Designing a nanobody against a death-on-curing protein

A tryptophan, the bulkiest of amino acids, sits on a mostly helical patch of our target, a death-on-curing protein from Bacillales. Around it lies a mixture of aromatic, polar and charged side chains.

Target sequence: MNYISEQDIVRINAYVIEKYSPGEQKGINSYKELDSARNRPKQSLFGKDAYPTLFTKCATLCHSLIKNHPFYNANKRTALWSLIYMLRINGYKLTASEETVEEMILFIAQRDDKTINLQEHIQFISEWIERHTEKQIRS

Starting nanobody: QVQLAESGGGLVQPGGSLRLSCSASGGSFELYNMGWYRQAPGKQRELVASINYVGSGGTNYADSVKGRFTISRDNVEKRVYLEMNNLKPEDTAVYYCNAGKYSKEYWGQGTQVTVSS

Here is the predicted structure of the unmutated complex.
Amino acid sequence: MNYISEQDIVRINAYVIEKYSPGEQKGINSYKELDSARNRPKQSLFGKDAYPTLFTKCATLCHSLIKNHPFYNANKRTALWSLIYMLRINGYKLTASEETVEEMILFIAQRDDKTINLQEHIQFISEWIERHTEKQIRS
Amino acid sequence: QVQLAESGGGLVQPGGSLRLSCSASGGSFELYNMGWYRQAPGKQRELVASINYVGSGGTNYADSVKGRFTISRDNVEKRVYLEMNNLKPEDTAVYYCNAGKYSKEYWGQGTQVTVSS
Repeated sequence: MNYISEQDIVRINAYVIEKYSPGEQKGINSYKELDSARNRPKQSLFGKDAYPTLFTKCATLCHSLIKNHPFYNANKRTALWSLIYMLRINGYKLTASEETVEEMILFIAQRDDKTINLQEHIQFISEWIERHTEKQIRS
Repeated sequence: QVQLAESGGGLVQPGGSLRLSCSASGGSFELYNMGWYRQAPGKQRELVASINYVGSGGTNYADSVKGRFTISRDNVEKRVYLEMNNLKPEDTAVYYCNAGKYSKEYWGQGTQVTVSS
């Protein structure tokens, strides 16, 4: 299991701002929230991996980056590209169309976590990722 | 942006059964909460049944239809169904499919259900 680093996420934030919203302020607004989001896929509960599959790890990373808002700007795009990168370093490619992915990101961002069963929500996101992902044999 | 089309309405005798279908196009169907509403002449539109994006664990029914109607969804075919059993004259209405998330709703044009002897 290969994990995205904090440095990778910060580079992604800078990249997506330069590409899609030049002029917006780059960088970390809350180091605590970024550290929390980056480490959430590695959490254990009662001696067991809390997020045992690649897809549940990616789901919680993406969800945490969107909801924690660790950057000044481009948190949604940073979450998306971080998801793509984490899949890629584990040999997987996200195959959903840009429109379909944007709908999922907005779906995550717009739901109030307090009004939903969060564990079911993360599982749903994980299954969505798996359905829209294929294993790469020749990267 | 989701486009919804209802079908399966018609005339049926009391005690009969009918199955409504709602097809969805555009957008990611699996992400929406889905519902059936109805409006009888001279009455306000009312919720009949709803099903959230998780599916069968997230269903809700109006008291007047509980035990008689069943909502379900098929995310592969992008359809929502309403199985209506033991129909009564008071079930007569135009039935509307609804797709919603957070702050946005989409409506179909409706299908007439008439329960009459």

Nothing here is measured in a lab: the structures and the effect of every change are computed. Numbering runs sequentially along each chain, without an antibody scheme. All mutations are in the nanobody's binding loops, CDR1 to CDR3, and each variant is built on and compared with the current lead. We begin with a design the model cannot place reliably.

Problem: Say we engineer Val54 to Leu and Gly57 to Thr into CDR2. Gain, loss, or no real change in predicted binding?

Solution: Gain. Leu54 now rests against the target's Glu120 and Phe124, while Thr57 touches and hydrogen-bonds to Glu120. A longer hydrophobic side chain and a new hydroxyl plausibly suit this half-greasy, half-charged spot, though their contributions cannot be separated. Both enter the current lead.

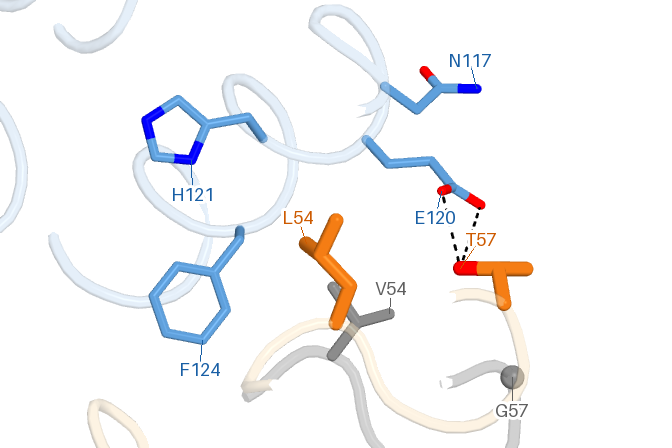
Val54 to Leu and Gly57 to Thr near Glu120 and Phe124, with old side chains gray, new ones orange and target residues blue. Each close-up shows one of several predicted models, with close polar atoms joined by dashes; the discussion ignores those that don't recur across predictions.

Problem: Could Ser28 to Arg in CDR1, with Tyr53 to Val in CDR2, cost the binder some grip?

Solution: Yes, the predicted grip loosens sharply. Ser28 hydrogen-bonds to the target's Glu103, while Tyr53 lies against Phe107, His121 and Phe124 and hydrogen-bonds to the histidine. After the swap, no dependable placement emerges. Arginine may be too large, valine too small, or both.

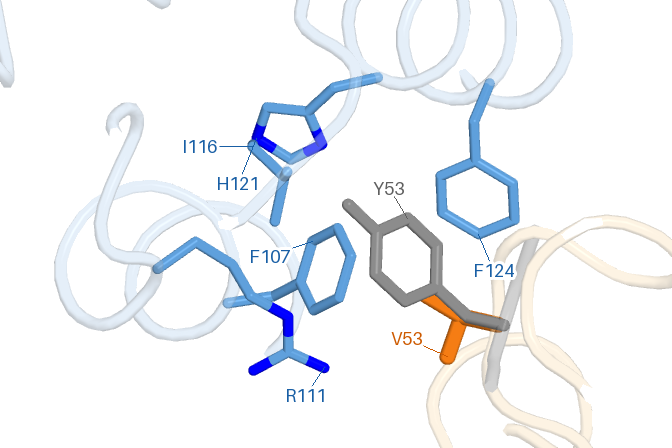
Tyr53 to Val, with the target's Phe107, His121 and Phe124.

Problem: May I ask whether Gly100 to Lys and Lys101 to Arg, in CDR3, reduce the binder's hold?

Solution: No, the modelled hold becomes firmer. The contacts do not explain it: position 100 makes no lasting contact either way, and Lys101's salt bridge to the target's Glu103 gives way to an arginine that only grazes Glu103 and Phe107. Both mutations carry forward.

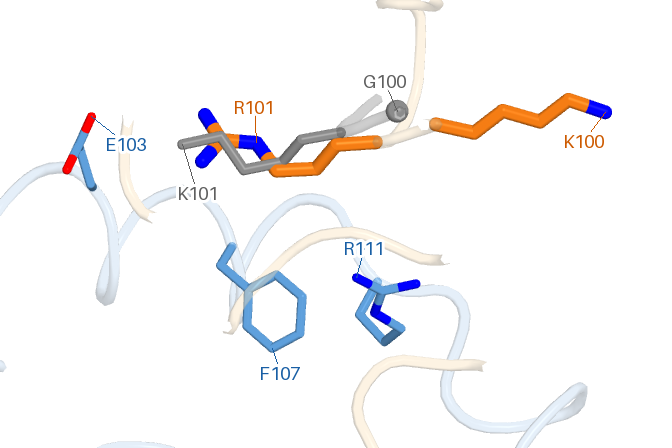
Gly100 to Lys and Lys101 to Arg, with the target's Glu103, Phe107 and Arg111.

Problem: Suppose we put Asn33 to Asp into CDR1. Gain, loss, or no real change?

Solution: A predicted gain. Asparagine only brushes the target's Arg111, whereas aspartate, similar in shape but negatively charged, forms a salt bridge with it. That pairing is the likely cause. Elsewhere, the binder's Glu30 settles against the target's Trp128, and Thr57 loses its hydrogen bond to Glu120. Asp33 joins the current lead.

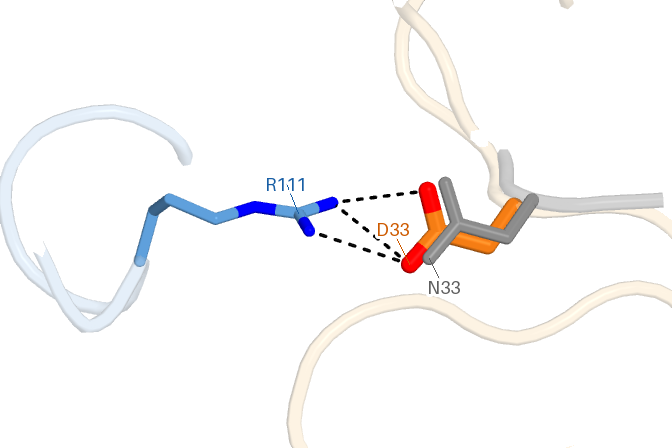
Asn33 to Asp, with the target's Arg111.

Problem: Could Tyr102 to Gly and Lys104 to Ala, in CDR3, loosen the grip?

Solution: No, the computed grip tightens. Tyr102 leans on the target's Gln110, which glycine scarcely reaches, and position 104 has no stable contact before or after. The contacts offer no explanation, though a trimmer loop may settle more easily. Both mutations are kept.

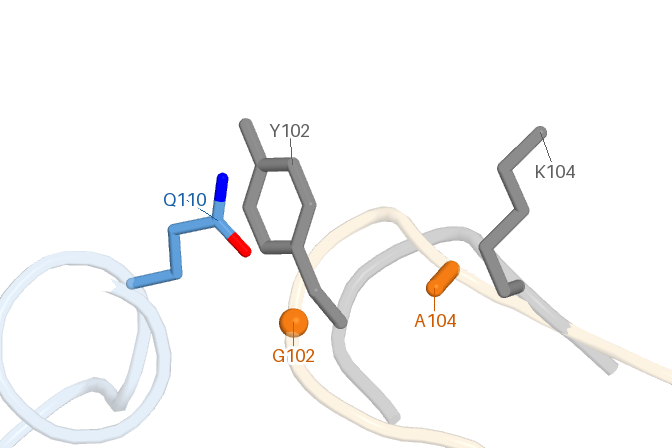
Tyr102 to Gly and Lys104 to Ala, with the target's Gln110.

Problem: If I may ask, do Arg101 to Leu and Gly102 to Gln, in CDR3, reduce the hold?

Solution: Yes, the predicted hold is greatly reduced. In the current lead, Arg101 now forms a salt bridge with the target's Glu103 and lies against Phe107. Leucine keeps only the Phe107 contact, while Gln102 presses closer to Gln110 than glycine does. Lost polarity at 101 or added bulk at 102 could be responsible.

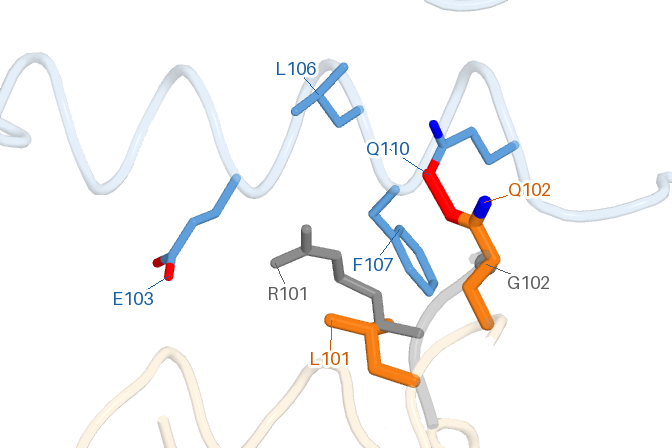
Arg101 to Leu and Gly102 to Gln, with the target's Glu103, Phe107 and Gln110.

Problem: Say we engineer Ser28 to Trp in CDR1 and Tyr53 to Phe in CDR2. Gain, loss, or no real change?

Solution: A large predicted loss. Ser28 hydrogen-bonds to the target's Glu103 through side chain and backbone, and Tyr53 nestles among Phe107, Arg111, His121 and Phe124. The variant cannot be docked with confidence. Phenylalanine lacks the hydroxyl to bond with His121, but the bulky tryptophan could equally be to blame.

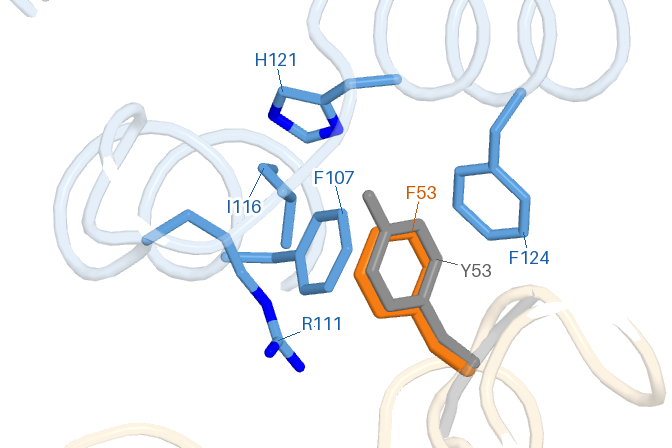
Tyr53 to Phe, with the target's Phe107, Arg111, His121 and Phe124.

Problem: Could Glu30 to Tyr and Asp33 to Ser, in CDR1, cost some grip?

Solution: Yes, the modelled grip loosens drastically. Glu30 only skims the target's Phe124, Trp128, Arg131 and His132, while Asp33 pairs with Arg111. With both acids gone, the binder's position becomes uncertain. The missing salt bridge is a natural suspect, though Tyr30 may contribute.

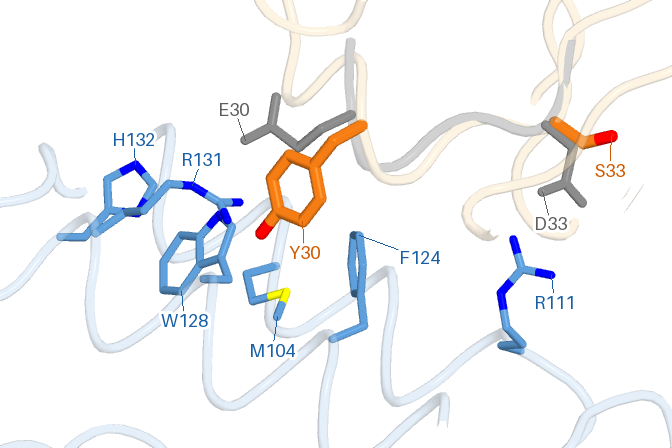
Glu30 to Tyr and Asp33 to Ser, laid onto the earlier design's pose, with the target's Arg111, Trp128 and Arg131.

Problem: Might I ask whether Leu31 to Phe in CDR1 and Tyr53 to Gln in CDR2 reduce the hold?

Solution: Yes, the computed hold falls steeply. Phe31 keeps leucine's contacts with the target's Glu103, Met104, Phe107 and Phe124 and adds Trp128. Gln53 hydrogen-bonds to Arg111 and His121 but no longer packs against them. The binder's Glu30 gains bonds to Trp128 and Arg131, and its Leu54 slides from Phe124 to Ile116. The new contacts apparently fail to compensate for the altered packing.

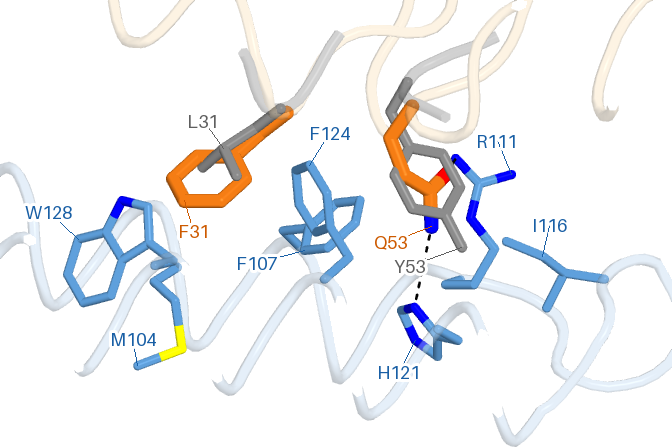
Leu31 to Phe and Tyr53 to Gln, with the target's Phe107, His121, Phe124 and Trp128.

Problem: Suppose we introduce Arg101 to Gln and Ser103 to Arg in CDR3. Gain, loss, or no real change?

Solution: No real change is predicted. Gln101 gives up the salt bridge to the target's Glu103, stays against Phe107 and hydrogen-bonds to Gln110 and Arg111. The binder's position 103 loses its backbone bond to Gln110, while Leu31 gains one to Arg111. The trades seem to cancel, and the current lead stays.

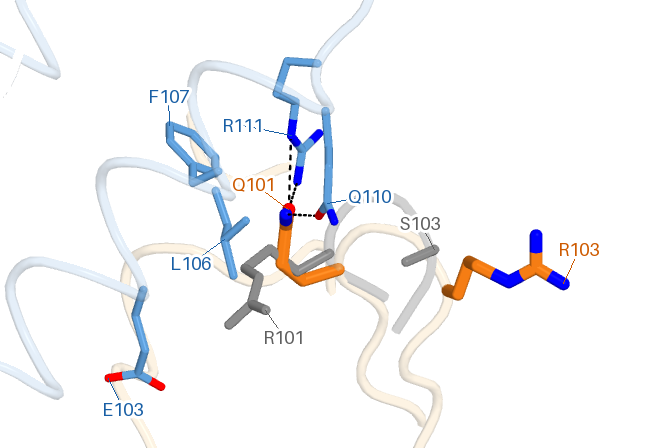
Arg101 to Gln and Ser103 to Arg, with the target's Glu103, Gln110 and Arg111.

Problem: Could Leu31 to Ile in CDR1 and Arg101 to Leu in CDR3 weaken the grip?

Solution: Yes, the predicted grip loosens. Ile31 touches the same target residues as leucine, and Leu101 retains Phe107 but cannot pair with Glu103. The binder's Tyr32 picks up a hydrogen bond to that glutamate, seemingly too little to offset the lost charge or the reshaped side chain at 31.

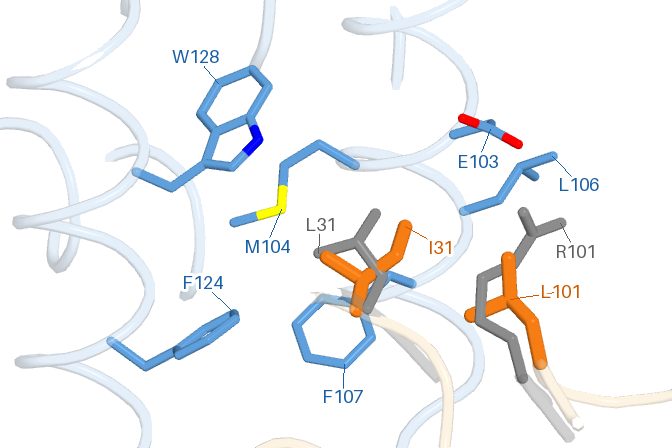
Leu31 to Ile and Arg101 to Leu, with the target's Glu103, Met104 and Phe107.

Problem: I hope you don't mind my asking, but does Leu31 to Ile with Arg101 to Ile reduce the hold?

Solution: Yes, the modelled hold is much reduced. Ile31 again preserves its contacts, and Ile101 touches the target's Phe107 without bridging to Glu103. Only position 101 differs from the previous variant, so isoleucine's branching near the backbone may fit worse there than leucine. Tyr32's extra bond does not appear either.

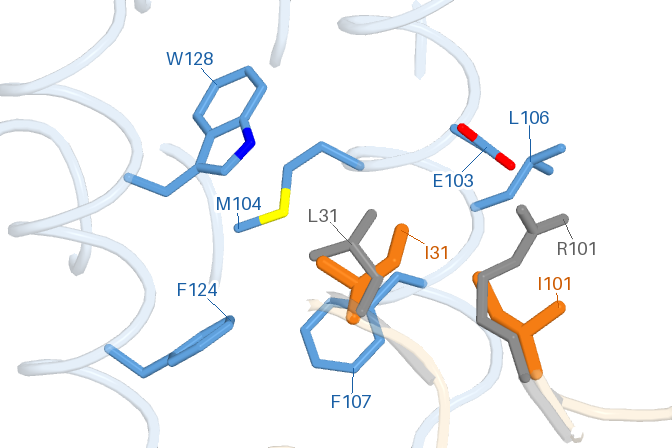
Leu31 to Ile and Arg101 to Ile, with the target's Glu103, Met104 and Phe107.

Problem: Say we engineer Arg101 to Lys and Gly102 to Asn into CDR3. Gain, loss, or no real change?

Solution: A predicted loss. Lysine keeps both the salt bridge to the target's Glu103 and the Phe107 contact. Asn102 touches and hydrogen-bonds to Gln110, and the binder's Thr57 regains its bond to Glu120. These contacts leave the drop unexplained.

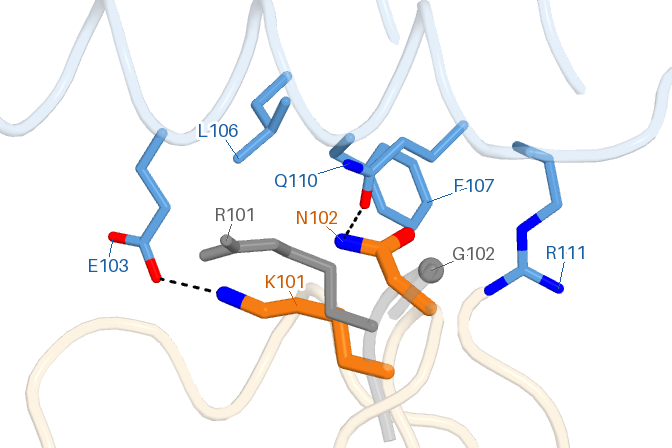
Arg101 to Lys and Gly102 to Asn, with the target's Glu103, Phe107 and Gln110.

Problem: Could Tyr53 to Lys alone, in CDR2, cost the binder some grip?

Solution: Yes, the computed grip loosens severely. Tyrosine's contacts with the target's Phe107, Arg111, His121 and Phe124 give way to an unsettled complex. This mutation isolates position 53, and suggests that a flexible, charged chain cannot replace a flat ring with a hydrogen-bonding tip.

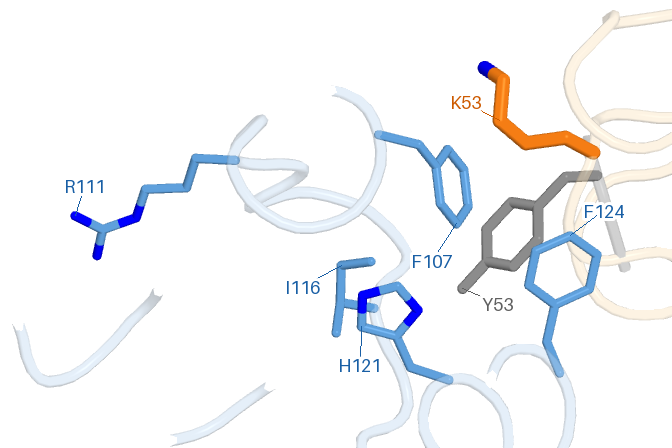
Tyr53 to Lys, with the target's Phe107, Arg111, His121 and Phe124.

Problem: May I ask whether Asp33 to Gly, in CDR1, reduces the hold?

Solution: Yes, the predicted hold drops a long way. The salt bridge to the target's Arg111 disappears, and glycine makes no lasting contact. Asparagine, serine and glycine all lack aspartate's charge, which probably explains why designs carrying them fare worse.

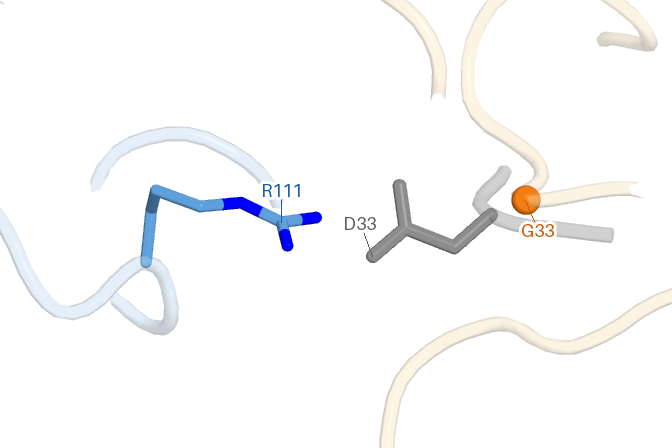
Asp33 to Gly, with the target's Arg111.

Problem: Suppose we make Ser28 to Thr in CDR1 and Tyr53 to Ile in CDR2. Gain, loss, or no real change?

Solution: A large predicted loss. Thr28 preserves serine's bonds to the target's Glu103. Ile53 touches Phe107, Ile116 and Phe124 but loses Arg111 and His121. The binder's Leu54 shifts from Phe124 to Ile116, and Glu30 gains a salt bridge with Arg131. Position 53 is the likelier cause, though it is not isolated.

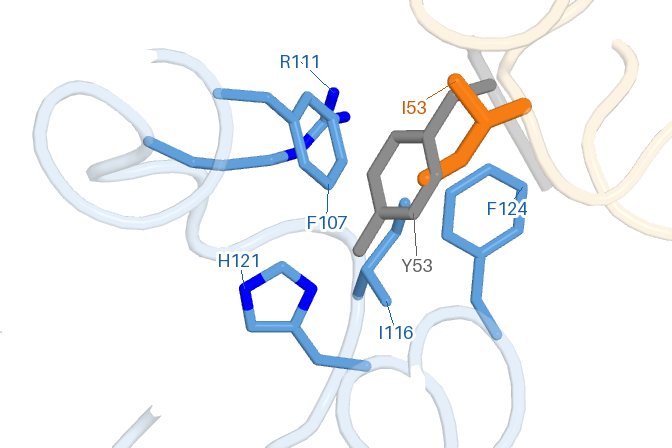
Tyr53 to Ile, with the target's Phe107, Ile116, His121 and Phe124.

The best design is the fifth variant, confidently placed and predicted to bind far better than the start. It carries Asn33 to Asp, Val54 to Leu, Gly57 to Thr, Gly100 to Lys, Lys101 to Arg, Tyr102 to Gly and Lys104 to Ala.

Final nanobody: QVQLAESGGGLVQPGGSLRLSCSASGGSFELYDMGWYRQAPGKQRELVASINYLGSTGTNYADSVKGRFTISRDNVEKRVYLEMNNLKPEDTAVYYCNAKRGSAEYWGQGTQVTVSS

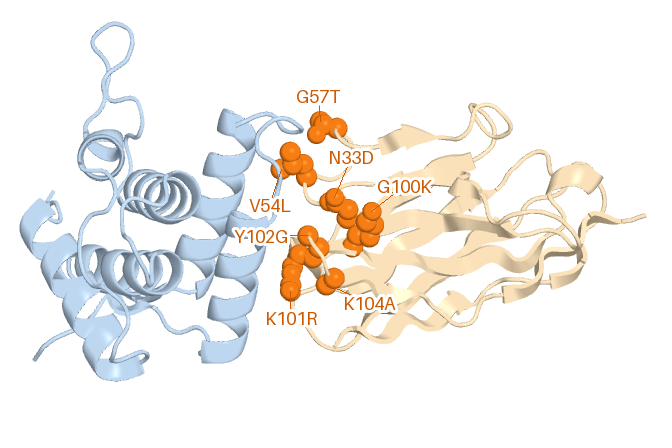
The final complex, target pale blue and binder pale orange, with side chains that differ from the start as orange spheres.

The predictions favor a binder that covers the target's Phe107 and Phe124 and pairs with the charges around them. The clearest needs are tyrosine at binder position 53, packing against both rings and bonding to His121, and aspartate at 33, facing Arg111. Leucines at 31 and 54 extend the hydrophobic cover, Ser28 offers Glu103 a small hydrogen-bonding partner, and the binder's Ser103 backbone bonds to Gln110. Position 101 favors a long polar side chain: arginine bridges to Glu103, though glutamine holds level when paired with arginine at 103.

The predictions argue against replacing Tyr53 or removing Asp33's charge. On weaker evidence from paired mutations, they also disfavor bulk at 28, purely hydrophobic side chains at 101, and larger replacements for Gly102.